Designing a Minibinder for a MaoC-like Protein from Blastochloris

An arginine rises from a strand of the target, a MaoC-like domain-containing protein from Blastochloris, and meets two glutamates and a leucine of the starting binder. Beside it, a patch of small and nonpolar side chains lies under the first helix of this 64-residue minibinder, while the second helix touches the patch's edge. All structures and binding effects described here are predicted by computer, not measured in a laboratory.

Target sequence: MTSTADSLQPSWPEAASPKPLWPHPGDRFEKTFTFSAAEISDFATRCGDTNPLHHDADYAANSRFRGLIACGPHTSAVFIALIANWFARDWEIIGQEFQVRFDQAVRVDTPVRMAWTVAEIDTNSAGTRAKLVVTGAAVDPAGRPVLTGRASVVLWAKAG

Starting binder: GIKERIQQLYERLMRLEAQLLAAELKARQTGNYAGYAPRIASLKAQIYETARQLAQAREEEARQ

Computed backbone of the complex, before any changes:
Amino acid sequence: MTSTADSLQPSWPEAASPKPLWPHPGDRFEKTFTFSAAEISDFATRCGDTNPLHHDADYAANSRFRGLIACGPHTSAVFIALIANWFARDWEIIGQEFQVRFDQAVRVDTPVRMAWTVAEIDTNSAGTRAKLVVTGAAVDPAGRPVLTGRASVVLWAKAG
Amino acid sequence: GIKERIQQLYERLMRLEAQLLAAELKARQTGNYAGYAPRIASLKAQIYETARQLAQAREEEARQ
């Protein structure tokens, strides 16, 4: 008796189509991040940022933010790195320009959902590189924007 | 002019992305995926169309 369980499945699961050579407009990726007190303080320390809103829980609890907040360079670095991490899976990538707006403070231990969409792609005639523009946002658990931005990056096929 | 149109299209994309994230979050929090599905689909379609318009505007800018 030979099992043909695979032949009993509908044809729904099929081999993934070959990956396109380049990303295309409308491609979208996202990830949720949470910023712990230790991470916030460690990052601010590496930046030389001594603002007690990033380091002193008692001070921050008595502030208008009612708790520690991540510094802007920290939240923007995580937001931008999502681009690099996503595309580096399949391409070599170099960032060219980033613009980020800080719409709201990012509170300690608060999940922030970040997403980017490919807005433009411009490939060279040789097909060896692509310039991309991505636009994105990050929202808090209430759905309010905490970051908005755009970036330009260049992709090349991986060596080898 | 064309530069102003390109800027408006970028701003619209950023707003639409935030709206999409918010709608997806609400669907997850409420468990009402069916109720949010038409809005989510509409927002994704608007993002795609806005990105297409941006590509056209950038081509027009390059010809000037």

Each variant carries one mutation and is compared with the parent sequence, meaning the best design so far. Mutations are always in the binder.

1. L54, on the second helix, packs against target E120. What does L54->H do? Result: The predicted effect is negative, and the parent sequence stays. No reliable binding pose emerges, so contacts cannot explain the loss.

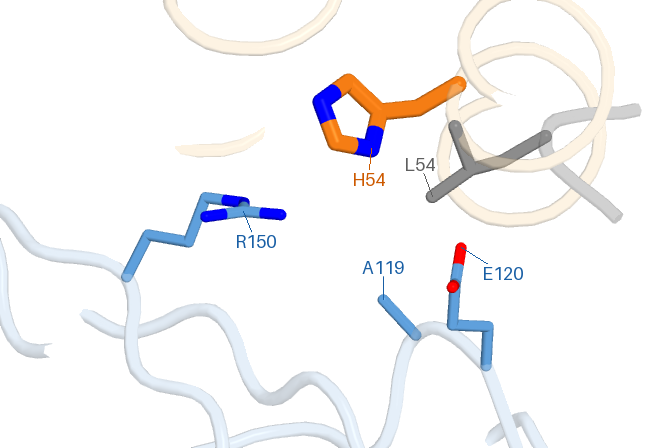
L54->H near target A119, E120 and R150, with the old side chain gray, the new one orange and target residues blue. The close-ups each come from a single predicted structure, whose polar contacts are dashed; the text goes by what most predictions agree on, which may be fewer bonds.

2. Binder R28, on the first helix, sits close to another positive charge, target R113. How does R28->E fare? Result: This is a far better predicted binder and becomes the parent sequence. The glutamate forms a salt bridge with R113, likely turning repulsion into attraction.

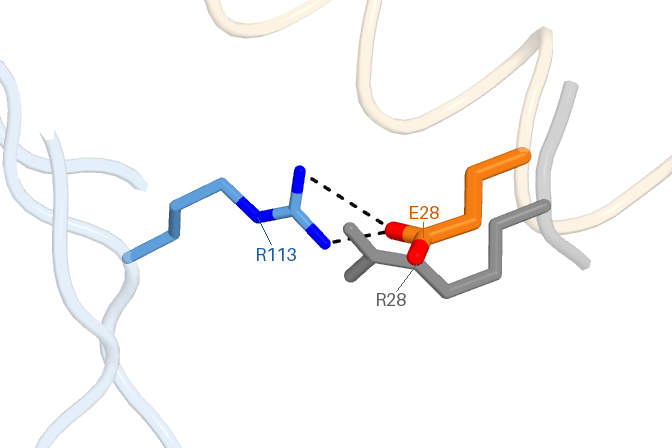
Binder R28->E beside target R113.

3. M14, on the first helix, rests on target T148 and G149. What follows from M14->K? Result: The variant is predicted to bind much worse and is dropped. Lysine touches the same residues, while binder L21 loses target A138. Burying a charge against this uncharged stretch of strand is probably costly.

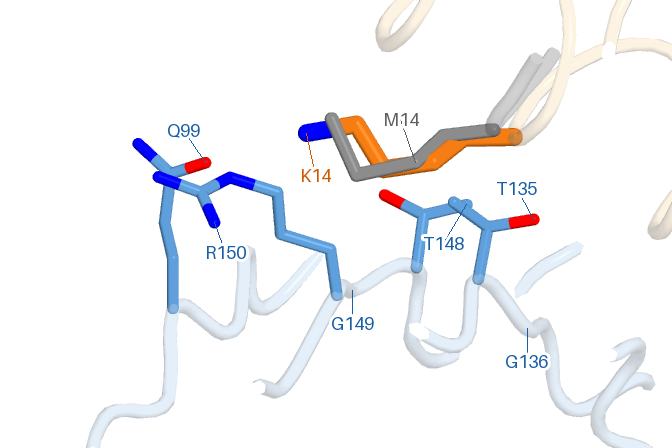
M14->K with target T135, T148 and G149.

4. Q7, early in the first helix, only grazes target R150. Does Q7->R change anything? Result: The mutation is predicted to be neutral and is not kept. The arginine makes no lasting target contact, and there was little to lose.

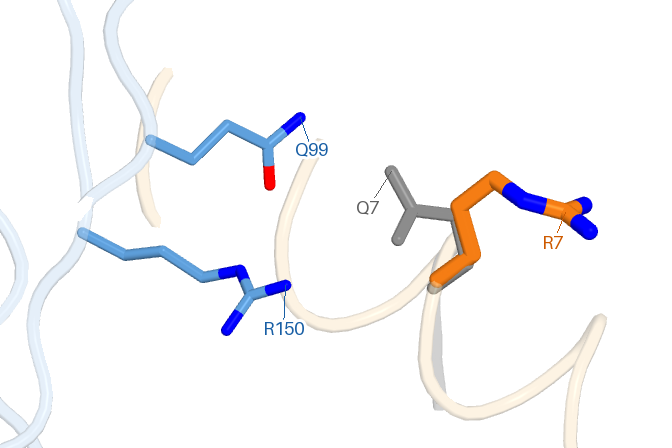
Q7->R near target Q99 and R150.

5. Y10, on the first helix, hydrogen-bonds to target E120 and packs against target V133 and R150. What is the effect of Y10->Q? Result: It is predicted to be deleterious, so tyrosine stays. Glutamine retains only the R150 contact, apparently lacking the reach for E120 and the broad ring that covers V133.

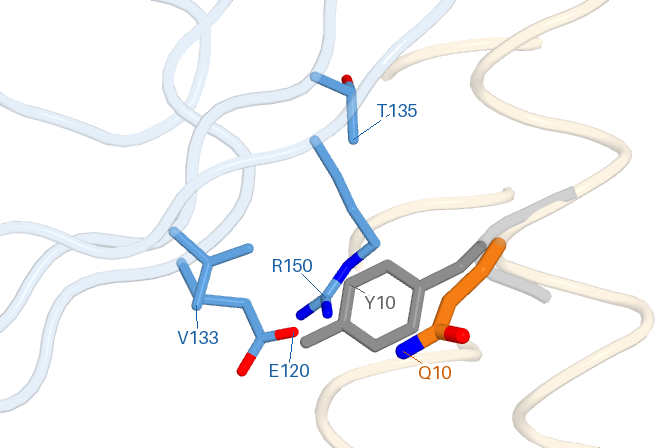
Y10->Q among target E120, V133, T135 and R150.

6. Binder E28 pairs with target R113. How does E28->Y compare? Result: The predicted effect is strongly negative, and glutamate remains. Tyrosine finds no steady partner, and binder E17 loses target T135. Binder E24 picks up a salt bridge with R113, but this seems a poor replacement for an acid at position 28.

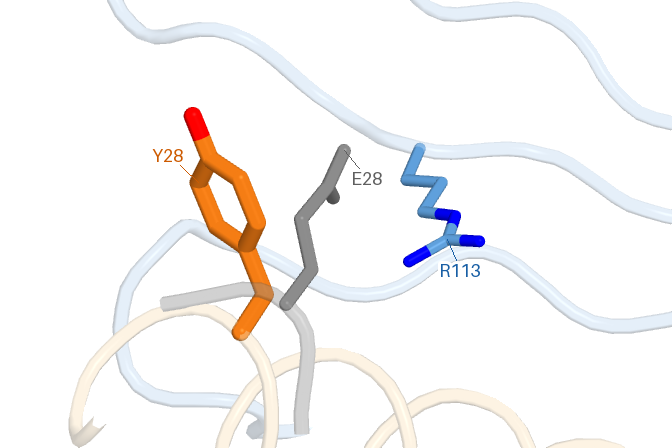
Binder E28->Y beside target R113.

7. E24, on the first helix, forms a salt bridge with target R28 but also lies near the like charge of target E30. What happens with E24->Y? Result: The variant is a much poorer predicted binder and is discarded. Tyrosine only brushes target R28, E30 and R113. Binder E17 shifts its packing, and binder L21 and A51 lose target A138 and A119, respectively. The salt bridge probably outweighs any repulsion from E30.

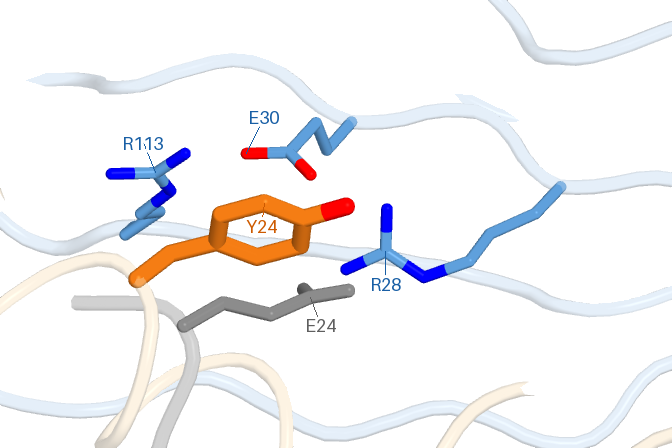
E24->Y with target R28, E30 and R113.

8. E17, midway along the first helix, makes a salt bridge with target R28, hydrogen-bonds to target T117 and packs on target T135 and G136. What does E17->Q do? Result: Predicted binding is about the same, and the parent sequence stands. Glutamine gives up the salt bridge but keeps the other contacts and adds a hydrogen bond to T135, which may compensate.

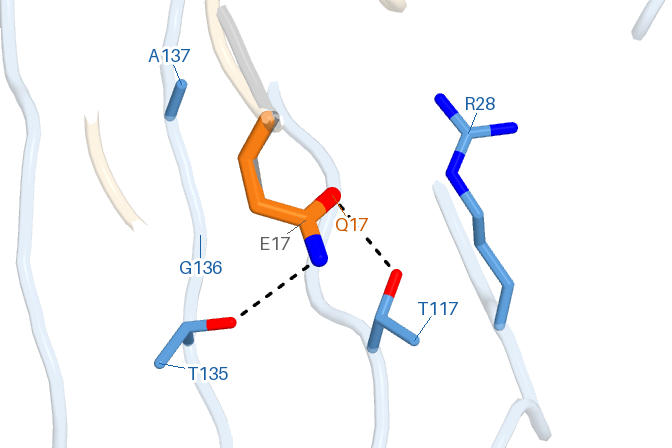
E17->Q among target R28, T117, T135 and G136.

9. Binder Q7 still lies at the fringe of target R150. How does Q7->F fare? Result: The predicted effect is neutral, so glutamine stays. The ring settles on nothing in the target. A salt bridge appears between binder E11 and target R101, with no evident net gain.

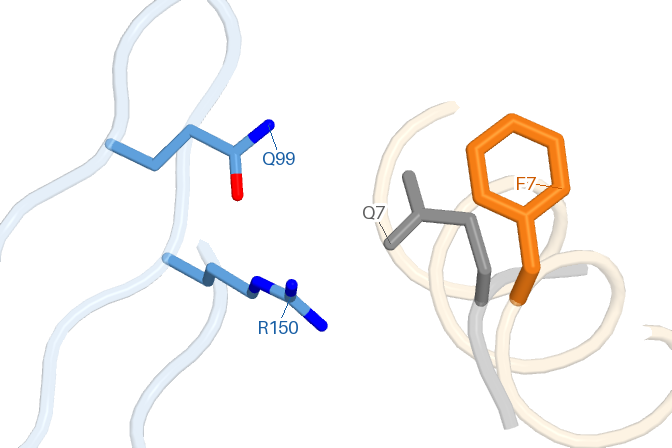
Q7->F near target Q99 and R150.

10. L21, on the first helix, packs against target R113, A115, A137, A138 and V139. What follows from L21->K? Result: The mutation is predicted to be highly deleterious and is rejected. The variant has no dependable pose, plausibly because a positive charge suits neither the nonpolar patch nor the neighboring arginine.

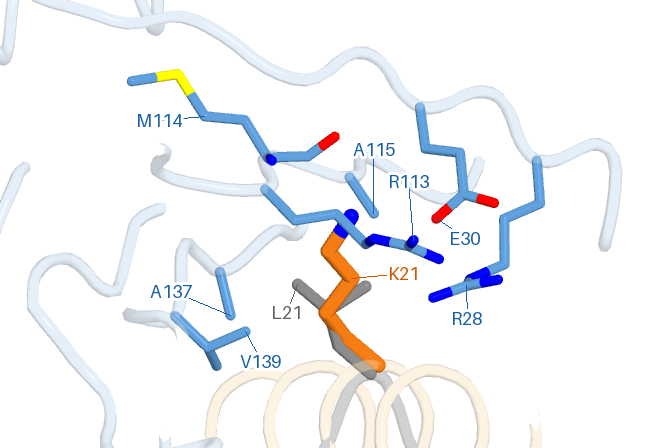
L21->K, laid onto the parent sequence's pose, with target R113, A115, A137 and V139.

11. L25, on the first helix, rests against P141 in a target loop. What is the effect of L25->M? Result: The variant is predicted to bind worse, and leucine is retained. Methionine touches target D140 as well as P141, but binder E17 loses target T135 and binder L21 loses target A138. The longer, unbranched chain may disturb how the helix sits.

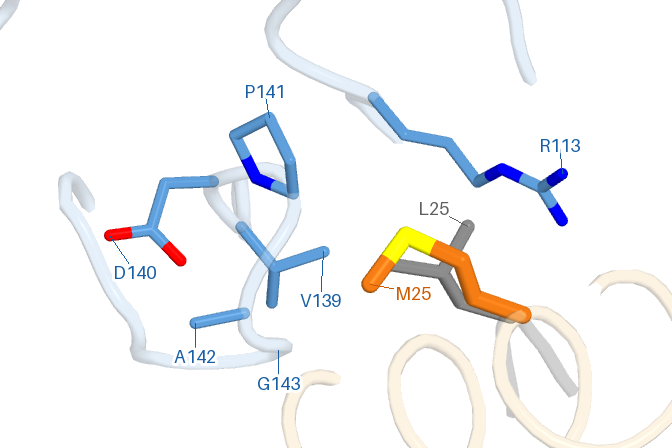
L25->M beside target D140 and P141.

12. Binder L21 covers the patch around target A115, A137 and V139. What happens with L21->F? Result: This is a far poorer predicted binder, so leucine stays. The model yields no trustworthy pose. Since phenylalanine and lysine both fare badly, the spot probably demands leucine's size and shape as well as its nonpolar character.

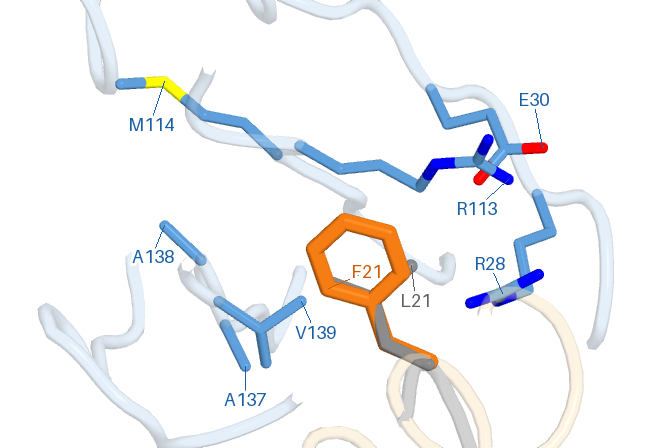
L21->F, laid onto the parent sequence's pose, with target R113, A137, A138 and V139.

13. A18, on the first helix, touches target loop residue P145. How does A18->V compare? Result: The mutation is predicted to be beneficial and enters the parent sequence. Valine also packs on P145, perhaps filling the space more fully. Binder E17 meanwhile trades its packing on target T135 for target R28, A115 and A137.

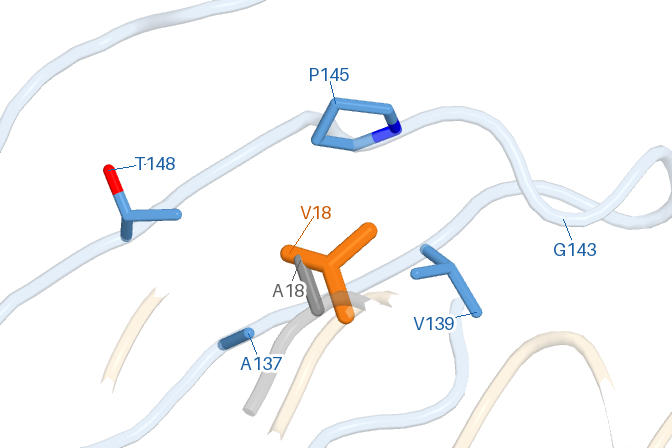
A18->V with target V139, P145 and T148.

14. R58, on the second helix, lies against target E120 and forms a salt bridge with it. What does R58->F do? Result: The predicted effect is strongly negative, and arginine is kept. Phenylalanine still touches E120 but cannot pair with its charge, the likely main cost. Binder L54 also loses E120, and binder E17 loses target G136.

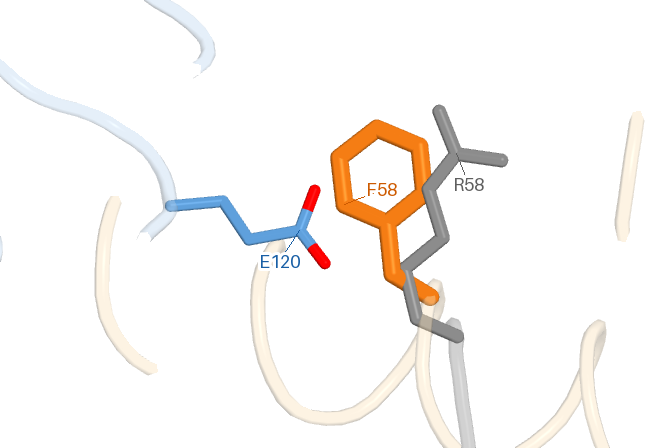
R58->F beside target E120.

15. Binder Q7 makes only glancing contact with target R150. What follows from Q7->E? Result: The variant is predicted to bind better and becomes the parent sequence. Glutamate forms a salt bridge with R150. Arginine and phenylalanine made no difference here, so the gain likely comes from the complementary charge.

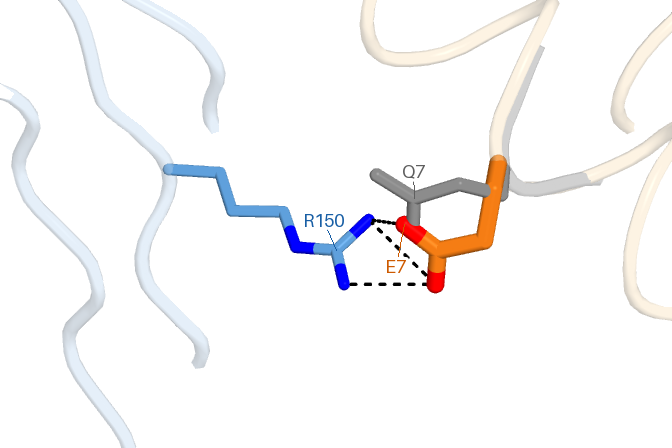
Q7->E beside target R150.

16. A51, on the second helix, scarcely reaches target P25 and A119. What is the effect of A51->I? Result: The predicted effect is positive, and the mutation is carried forward. Isoleucine packs against both residues, apparently closing a nonpolar gap that alanine leaves open.

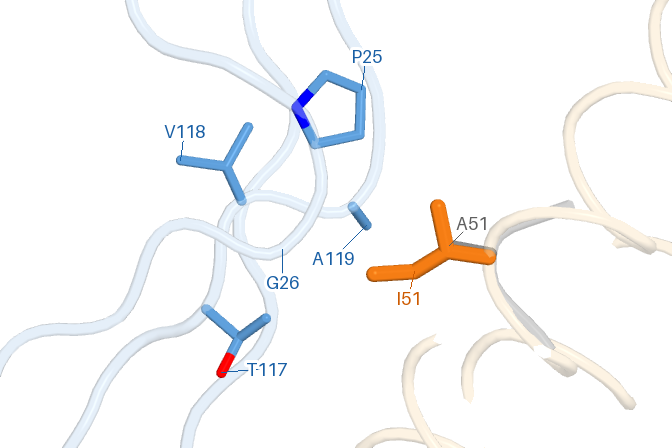
A51->I with target P25, G26 and A119.

17. Binder E28 holds its salt bridge with target R113. How does E28->D fare? Result: It is predicted to be neutral, and the parent sequence is unchanged. Aspartate keeps the salt bridge, and binder L21 gains contact with target A138. Charge seems to matter more than length at position 28.

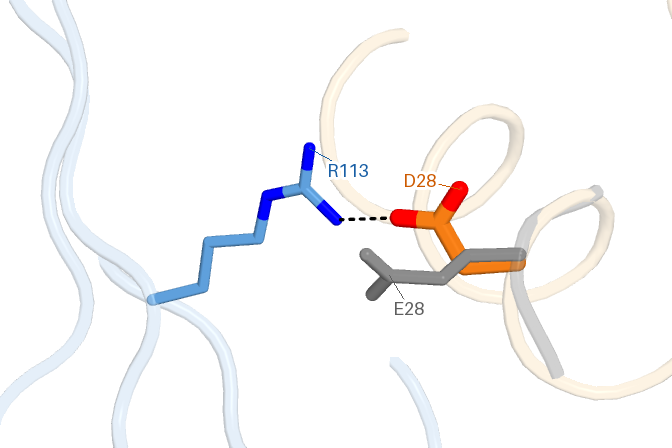
Binder E28->D beside target R113.

18. Binder L25 packs on target P141. What happens with L25->I? Result: The variant is predicted to bind about as well and is not adopted. Isoleucine leans on target R113 instead of P141, seemingly an even trade. Unlike methionine, it shares leucine's compact, branched build.

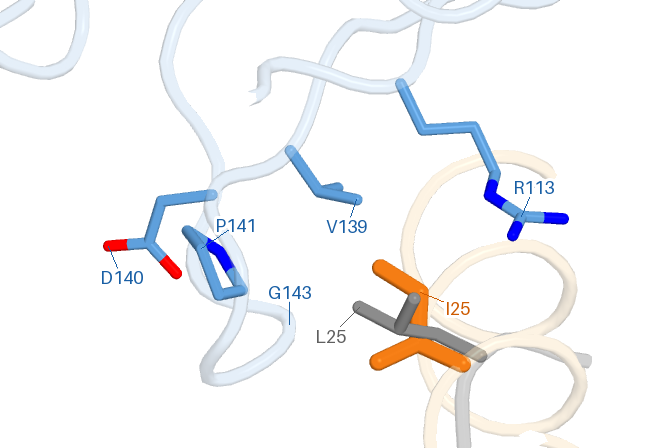
L25->I with target R113 and P141.

The best design overall combines Q7->E, A18->V, R28->E and A51->I. It is predicted to bind far better than the starting binder, and its interface is modelled with confidence.

Final binder: GIKERIEQLYERLMRLEVQLLAAELKAEQTGNYAGYAPRIASLKAQIYETIRQLAQAREEEARQ

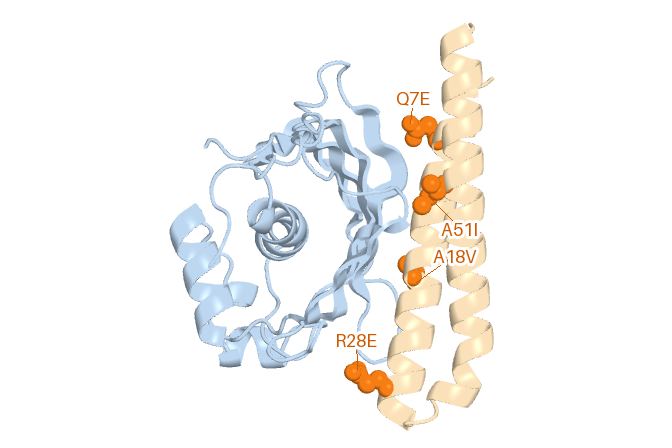
The final complex, with the target pale blue, the binder pale orange and the side chains that differ from the start as orange spheres.

For this target, the predictions favor a nonpolar center ringed by complementary charges. At the center, they favor binder L21 over target A115, A137 and V139, and binder M14 over target T148 and G149. Binder Y10 supplies both packing and a hydrogen bond to target E120. Where alanine leaves room, larger nonpolar side chains are preferred: valine at binder position 18 against target P145, and isoleucine at 51 against target P25 and A119.

Around the rim, the predictions favor acids at binder positions 7, 24 and 28, facing target R150, R28 and R113, respectively, and arginine at 58 facing target E120. Binder position 28 accepts glutamate or aspartate, 17 accepts glutamate or glutamine, and 25 accepts leucine or isoleucine. The predictions argue against lysine at 14 or 21, arginine at 28, phenylalanine at 21, glutamine at 10, methionine at 25, histidine at 54, and aromatic rings in place of the charges at 24, 28 and 58.